The target is an enterobacterial membrane protein (DUF943) from Enterobacteriaceae, possibly a single domain of it.

Target sequence: MYEMRSQVRRVLINITAVGVVLAGGWQLWDALAPTTIIRADSHAVYIEHPPLTTRAKIAWWNKNKDVLQEKYHLIDDPENVSVTVMYFGGYVAAPTGSNDGSIDDYNCFDDIKSDKNCIYNDVVMRVGGDYNNKVFFGVDGKFYRQTPDGQLTLLERYR

Starting nanobody (VHH), numbered sequentially along the chain: EVQLVESGGGVVQPGGSLRLSCAASGFTFRSYYMSWVRQAPGKGPEWVSSILTPGGTKLYADSVKGRFTISRDNSKNTLYLQMNSLRPEDTALYYCAKENGRNFELEYSSQGTLVTVSS

This is the structural model for those sequences.
């Protein structure tokens, strides 16, 4: 079982703040800004502005999966998809000890020629299954199966 | 066929360390997420840790963060779990597992390696 904590709570809390700030307009823009891909490496893709809801996250995958494969080659075996969608919280330096975190909670990139070459591992969604058939999502603490017609079924975990 | 053979278990005192190994064969090891799962006596399986390919992203259960380190050596088709600062509640049968992307279920052997933390 994966423990998915709701990183989305900050975005949902801002629905009330967005209502207050709608006259200003641009805090609404930040809360609803489009999801953007920052980088991908191996079987992980890092995104800014993850979609707000479970359904929106899955829809984002369905809209972008072909581009992700074409540009980043995230899928080695189309019958065994294994992709992790990660929140991009910024490039930071690797932690130096227990007081500033554990290096194991970060993915660090040797191709970045800076001491700020790490990203904190904060999972938005995991995607598995068969690229052209049944696809599975681990998202917001729950697991879903999607058939090719787009129908989602909530799955029981650990049977 | 997929084979996962665990080793490195044993009996240690609280605060001790053990290193588990898992030899994998029968699949393209580097292409799959690998995990450690444990089952304490009388309890259901508990996910411990996962490592993504090619070994960049590591994930841990809260109960083991800071004490356990997962790693893999893709050239040897071997998964590792370094367990430090062991506690009696870490006593369990430990399995390495290949992630079945079909429904996120883990594929593991029936064997496992037993870790017992007691005086």
């Amino acid at each position: 079982m994966y423990e998915m904590r709701s990183q989305v709570r900050r975005v949902l809390i801002n629905i009330t703040a967005v209502g207050v700030v709608l006259a200003g307009g641009w805090q609404l823009w930040d809360a609803l800004a489009p999801t953007t891909i920052i980088r991908a490496d191996s079987h992980a893709v890092y995104i800014e502005h993850p979609p707000l809801t479970t359904r929106a996250k899955i829809a984002w995958w369905n809209k972008n999966k072909d581009v992700l494969q074409e540009k980043y080659h995230l899928i080695d075996d189309p019958e065994n998809v294994s992709v992790t969608v990660m929140y991009f919280g910024g490039y930071v330096a690797a932690p130096t000890g227990s007081n500033d975190g554990s290096i194991d909670d970060y993915n660090c990139f040797d191709d970045i020629k800076s001491d700020k070459n790490c990203i904190y591992n904060d999972v938005v969604m995991r995607v598995g299954g068969d690229y052209n058939n049944k696809v599975f999502f681990g998202v917001d603490g729950k697991f879903y199966r999607q058939t090719p017609d787009g129908q989602l079924t909530l799955l029981e975990r650990y049977r | 066929e997929v084979q996962l053979v665990e080793s490195g278990g044993g009996v240690v005192q609280p605060g001790g360390s053990l290193r588990l190994s898992c030899a994998a064969s029968g699949f393209t090891f580097r292409s799959y997420y690998m995990s450690w799962v444990r089952q304490a006596p009388g309890k259901g399986p508990e996910w411990v840790s996962s490592i993504l390919t090619p070994g960049g992203t590591k994930l841990y259960a809260d109960s083991v963060k800071g004490r356990f380190t997962i790693s893999r050596d893709n050239s040897k088709n071997t998964l590792y779990l370094q367990m430090n600062s062991l506690r009696p509640e870490d006593t369990a049968l430990y399995y390495c597992a290949k992630e079945n992307g079909r429904n996120f279920e883990l594929e593991y052997s029936s064997q496992g390696t037993l870790v017992t933390v007691s005086s």

Every structure and binding effect described here is computed, not measured.

Grafting Thr57Val onto the starting nanobody leaves its predicted grip on the target about the same. The start has no reliably modelled binding position, whereas in the variant Val57 rests against target Met86 and Asn107. This small contact brings no clear benefit, so the start remains the template, the best design so far on which each variant is built.

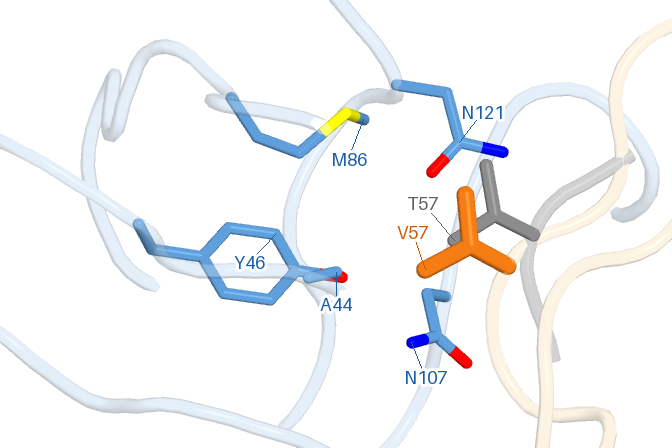
Thr57Val near target Met86 and Asn107, with the old side chain gray, the new one orange and target residues blue. Here and below, any dashes link polar atoms that lie close in one sampled model; the discussion ignores those that don't recur across predictions.

Combining Pro54Ala, Thr57Gln and Gly101Lys in the binder produces looser predicted binding than the template. Neither design docks convincingly, so contacts cannot explain the decline, and all three substitutions are dropped.

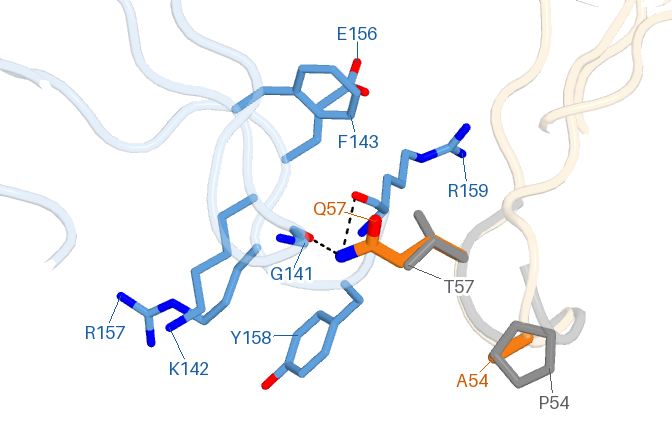
Thr57Gln and Pro54Ala near target Phe143 and Glu156 to Arg159, with the old binder laid onto the new pose.

As a result of Gly55Arg, Glu105Arg and Leu106Tyr, predicted affinity increases. The binder now takes up a defined position. Where glycine had no side chain, Arg55 forms a salt bridge with target Asp41, hydrogen bonds to the Cys108 backbone and leans on Phe109. Binder Arg105 hydrogen bonds to the backbone of target Arg159, while Tyr106 bonds to target Arg157 and lies against it and Tyr158. No single substitution can take the credit, and all three enter the template.

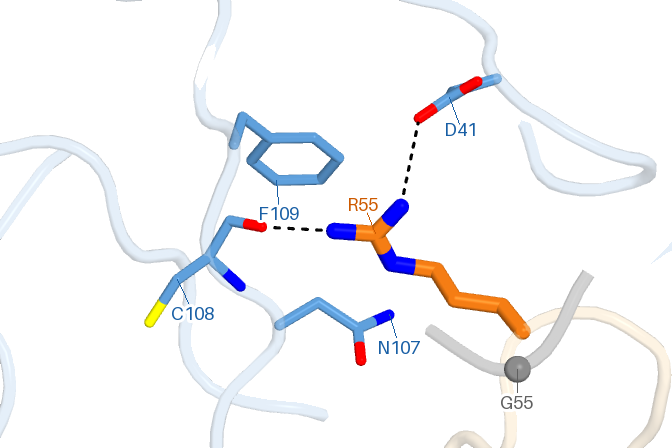
Gly55Arg with target Asp41, Asn107, Cys108 and Phe109.

Here Pro54Ile is examined, and modelled binding is greatly diminished. Binder Pro54 sits against target His43, but with isoleucine no dependable docking remains. Proline restricts the backbone, so it may hold the loop in a shape that presents neighbouring Arg55. The template keeps it.

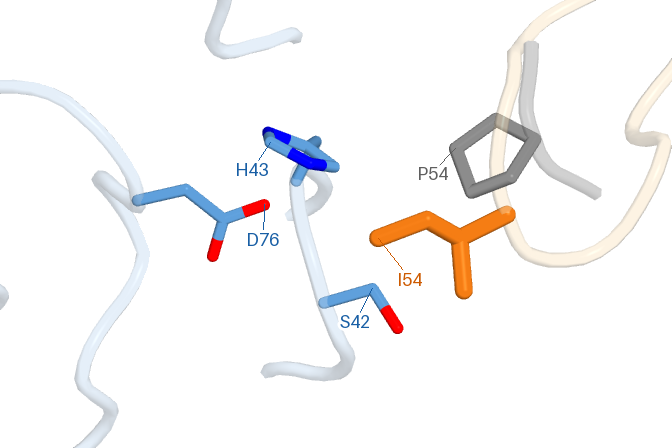
Pro54Ile with target Ser42, His43 and Asp76.

Variant Phe104Gln is predicted to be a severely compromised binder. In the template, Phe104 covers a patch on the target's strands made of Arg126, Val127, Gly128, Phe136, Phe137 and Phe143, and its backbone bonds to target Arg157. With glutamine, the binder's placement becomes uncertain. A polar amide is probably a poor replacement for a ring on this largely hydrophobic surface, and Phe104 stays.

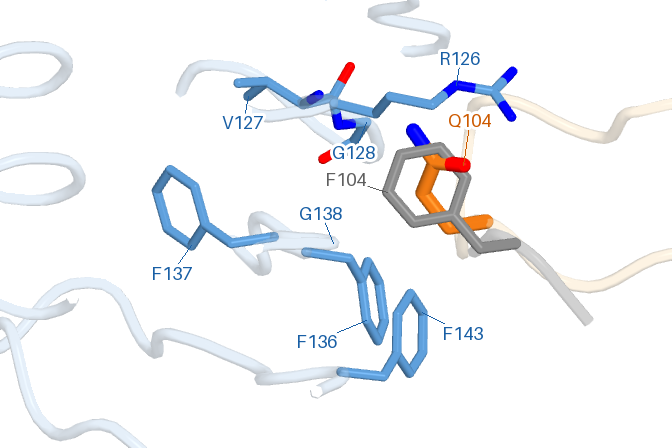
Phe104Gln with target Arg126, Phe136, Phe137 and Phe143.

With Pro54Ile, Gly101Pro and Arg102Leu together, affinity is expected to fall sharply. The template's Pro54 meets target His43, its Gly101 grazes target Val81, Gly128 and Gly129, and its Arg102 bonds to the backbone of target Glu79. The variant has no settled position and is discarded. Pro54Ile is damaging enough alone that little can be inferred about the other two.

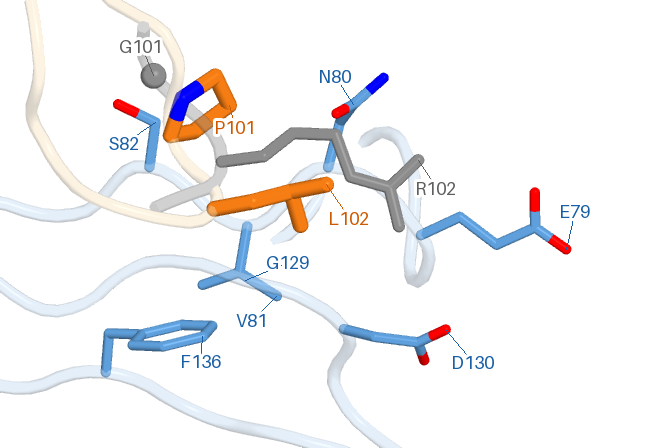
Arg102Leu and Gly101Pro near target Glu79 to Ser82 and Gly129.

Grafting Lys58Tyr, Phe104Trp and Tyr106Gln onto the template greatly loosens its predicted grip. The substitutions remove the charge that pairs with target Asp104, enlarge the ring on the hydrophobic patch and take away the ring lying on target Arg157 and Tyr158. Any of these could explain why the variant cannot be placed reliably, and none is retained.

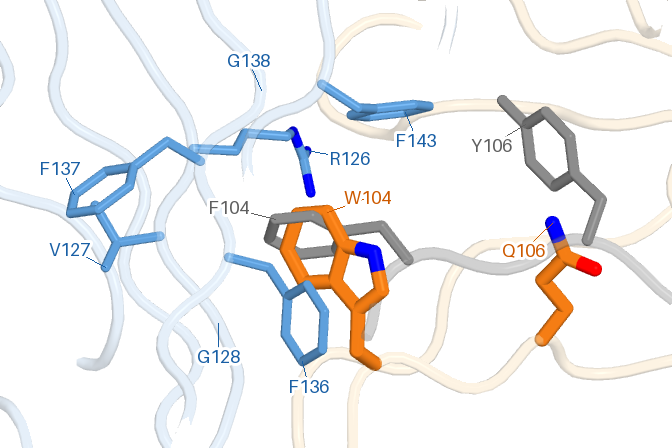
Phe104Trp and Tyr106Gln with target Arg126, Phe136 and Phe143.

Tyr33Asp in the binder, compared with the template, produces much tighter predicted binding. Tyr33 hydrogen bonds to target Ser82 and rests on Arg126. The shorter Asp33 keeps a bond to Ser82 and also touches and bonds to target His43.

The binder shifts as well: its Ser35 bonds to target Arg126, Val37 meets target Phe143, and Gln39 bonds to the backbone of target Glu156. In exchange, binder Arg55 leaves target Phe109, and binder Thr57 and Lys58 lose bonds to target Asn107 and Asn121, respectively. A small hydrogen bond acceptor seems to suit this polar spot and may let the nanobody's framework settle closer. Asp33 is carried forward.

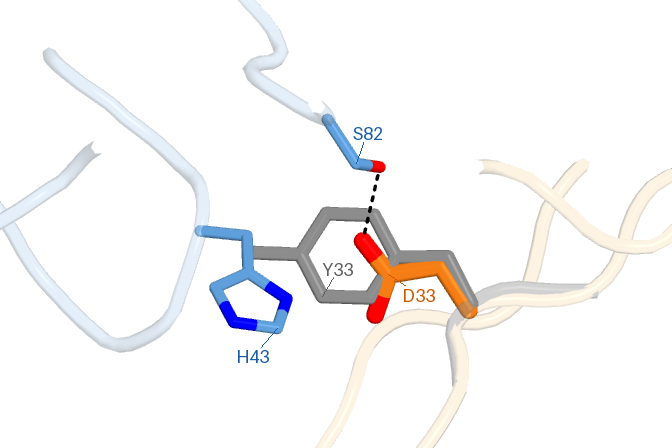
Tyr33Asp with target His43 and Ser82, the old binder laid onto the new pose.

As a result of Arg102Leu, computed affinity increases greatly. Arg102 only brushes target Glu79, whereas after another shift Leu102 nestles against target Arg126, Val127, Phe136, Phe137 and Phe143. Binder Phe104, the earlier occupant of this patch, now lies on target Phe136, Leu155 and Tyr158.

Binder Glu6 gains a salt bridge to target Arg159, the binder's Cys96 backbone bonds to the same residue, and its Glu99 bonds to target Asn80. Together with the buried leucine, these apparently outweigh the bonds lost from binder Asp33 to target Ser82 and from binder Ser35 and Ser50 to target Arg126. Leu102 joins the template. It was also part of a rejected triple variant, which shows how a combination can conceal a useful substitution.

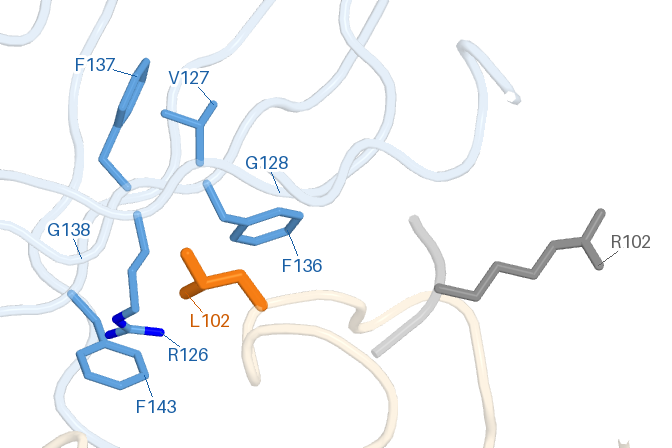
Arg102Leu with target Arg126, Phe136, Phe137 and Phe143, the old binder laid onto the new pose.

Here Gly101Asn is examined, and predicted binding is much diminished. The backbone of Gly101 bonds to target Tyr158, while Asn101 instead presses on target Phe136. The binder moves, separating its Glu6, Gln39 and Pro45 from target Arg159, Glu156 and Arg157, respectively. There may be no room for a side chain in the template's arrangement, so glycine stays.

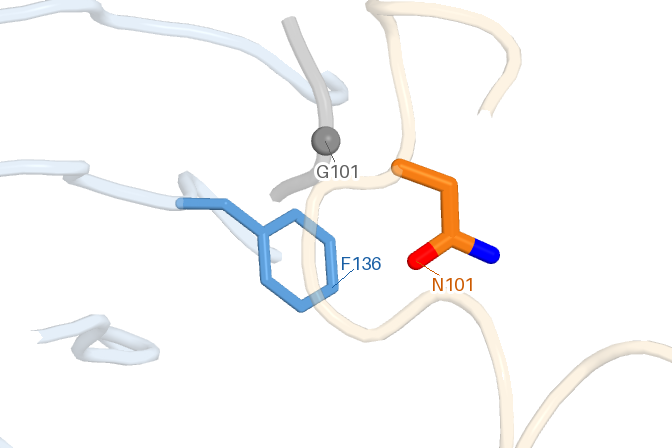
Gly101Asn with target Phe136, the old binder laid onto the new pose.

Variant Leu102Trp behaves as a weaker binder in the prediction. Tryptophan still reaches target Phe136 and Phe143 but gives up Arg126, Val127 and Phe137. Binder Asp33 regains its bond to target Ser82, but Glu6 and Cys96 lose their links to target Arg159. The broad ring probably cannot sit as deeply as leucine, which is retained.

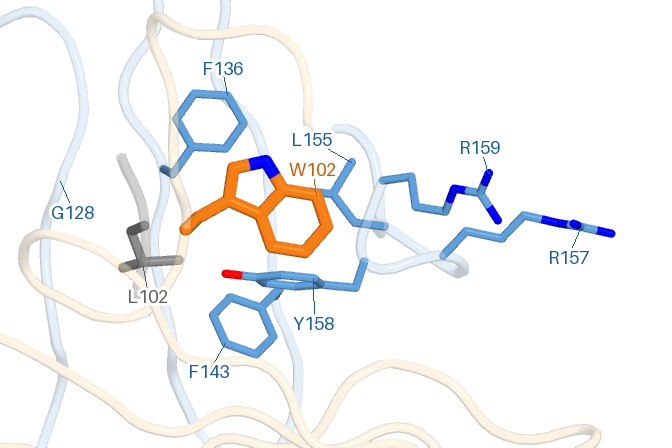
Leu102Trp with target Phe136, Phe143 and Tyr158.

With Leu59His, affinity for the target is expected to drop steeply. Binder Leu59 fits among target Thr84, Met86, Asn121 and Val123, and the histidine variant finds no clear binding position. This second, partly hydrophobic patch likely prefers an aliphatic side chain to a polar ring. The template is unchanged.

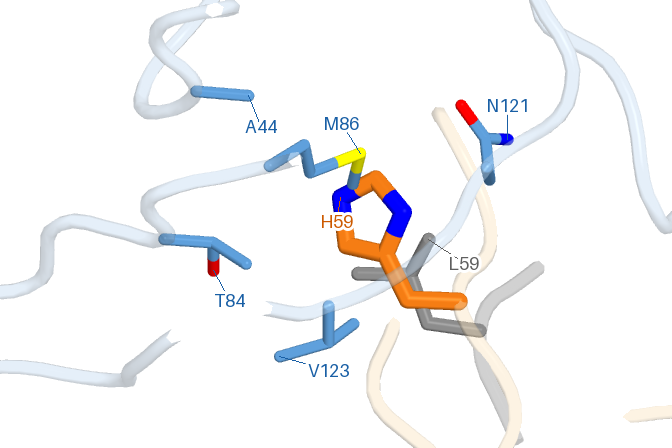
Leu59His with target Thr84, Met86, Asn121 and Val123.

Grafting Asp33Lys, Gly101Phe and Phe104Tyr onto the template severely loosens its modelled grip. They reverse the charge beside target His43, add bulk where the binder backbone meets target Tyr158, and put a hydroxyl on the ring lying against target Phe136 and Leu155. No trustworthy complex emerges to separate these effects, and the variant is set aside.

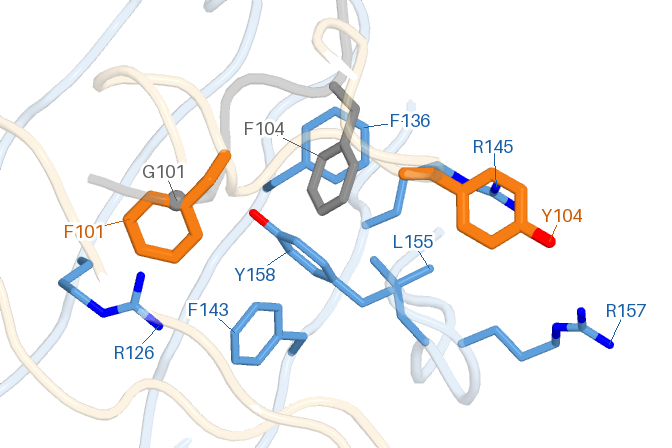
Phe104Tyr and Gly101Phe near target Phe136, Leu155 and Tyr158, with the variant laid onto the earlier design's pose.

Pro54Gly produces far looser predicted binding than the template. Both residues merely skim target Ser42, so direct contact does not explain it. The binder shifts, recovering some earlier contacts, but its Asp33 leaves target His43 and its Glu6 leaves target Arg159. Since both glycine and isoleucine fare badly here, proline probably matters for loop shape, and it is kept.

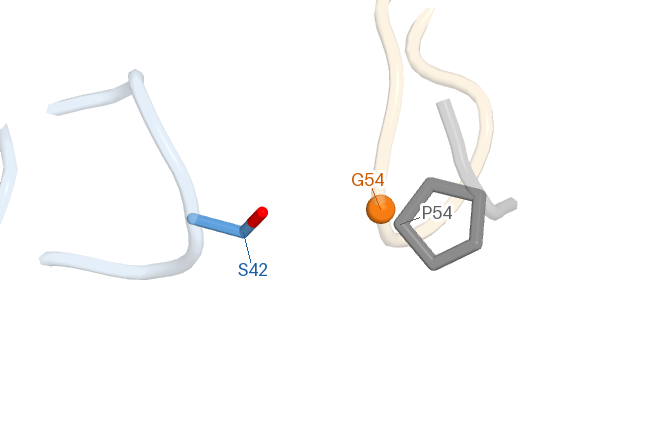
Pro54Gly with target Ser42.

As a result of Arg55Trp, predicted affinity decreases greatly. Arg55 pairs with target Asp41 and hydrogen bonds to Asn107 and the Cys108 backbone, whereas tryptophan only rests on target Ser42. More distant links to target Arg159 and Asn80 also disappear. A neutral ring apparently cannot replace arginine's charge and multiple donors, so Arg55 remains.

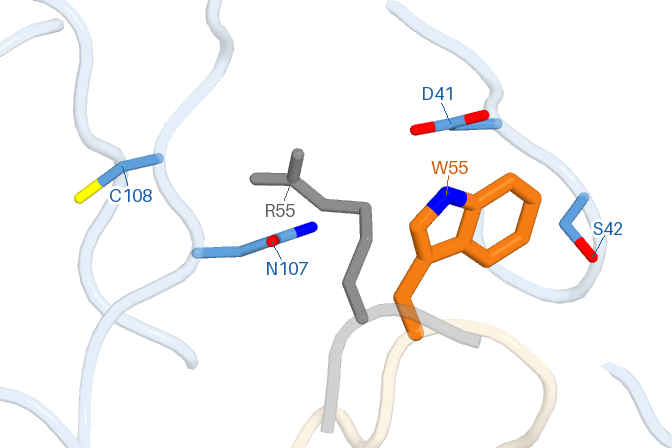
Arg55Trp with target Asp41, Ser42, Asn107 and Cys108.

Here Asp33Glu, Phe104Trp and Arg105Tyr are examined together, and computed binding is strongly diminished. Glu33 keeps the contact with target His43 and adds Ser82, but Trp104 makes no lasting contact. Tyr105, replacing an arginine that hardly reaches target Glu79 and Asn80, takes over Phe104's place on target Leu155 and Tyr158. Binder Glu6, Val37 and Gln39 lose contacts with the target's C-terminal stretch. That rearrangement may be the cost, though no one substitution can be blamed, and none is adopted.

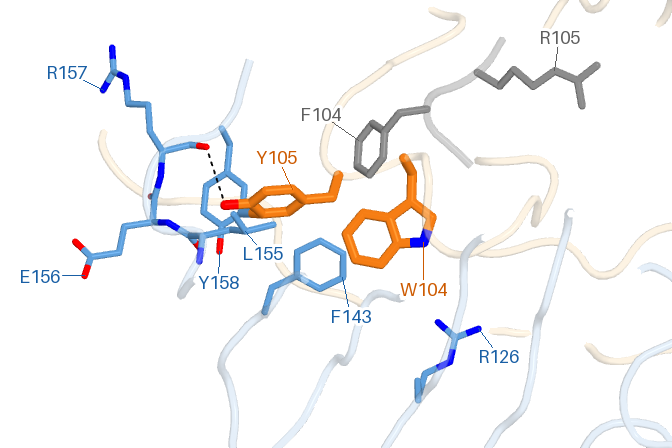
Arg105Tyr and Phe104Trp near target Leu155, Arg157 and Tyr158, with the old binder laid onto the new pose.

The best design carries Tyr33Asp, Gly55Arg, Arg102Leu, Glu105Arg and Leu106Tyr. It is predicted to bind far better than the start, with a confidently modelled interface.

Final sequence: EVQLVESGGGVVQPGGSLRLSCAASGFTFRSYDMSWVRQAPGKGPEWVSSILTPRGTKLYADSVKGRFTISRDNSKNTLYLQMNSLRPEDTALYYCAKENGLNFRYEYSSQGTLVTVSS

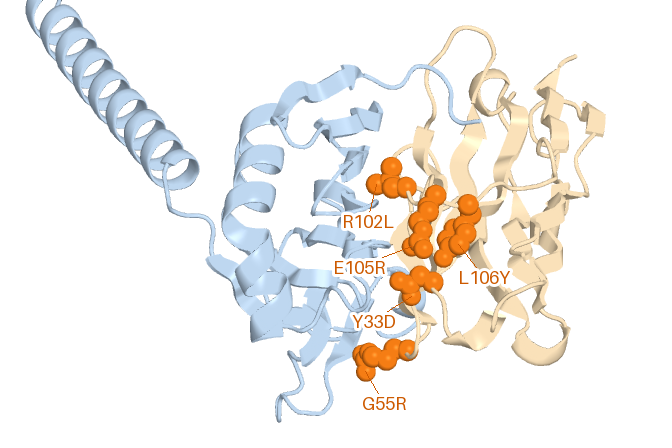
The final complex, with the target pale blue, the binder pale orange and side chains that differ from the start as orange spheres.

The predictions favor a binder that covers two patches on this target with aliphatic side chains: Leu102 on target Phe136, Phe137 and Phe143, with binder Phe104 alongside, and Leu59 on target Met86 and Val123. Around these they favor matched polar groups, chiefly Arg55 against target Asp41 and a short, acidic Asp33 beside target His43. Binder Lys58 and Glu6 add salt bridges to target Asp104 and Arg159, though neither is tested alone. Arg105 and Tyr106 are likewise never tested alone and are not among the final interface's main contacts.

The predictions also favor keeping Pro54 and Gly101, probably for loop shape and close approach. They disfavor polar replacements on the hydrophobic patches, tryptophan at binder positions 55 and 102 (and perhaps 104), and substitutions that draw the framework away from target Glu156 to Arg159.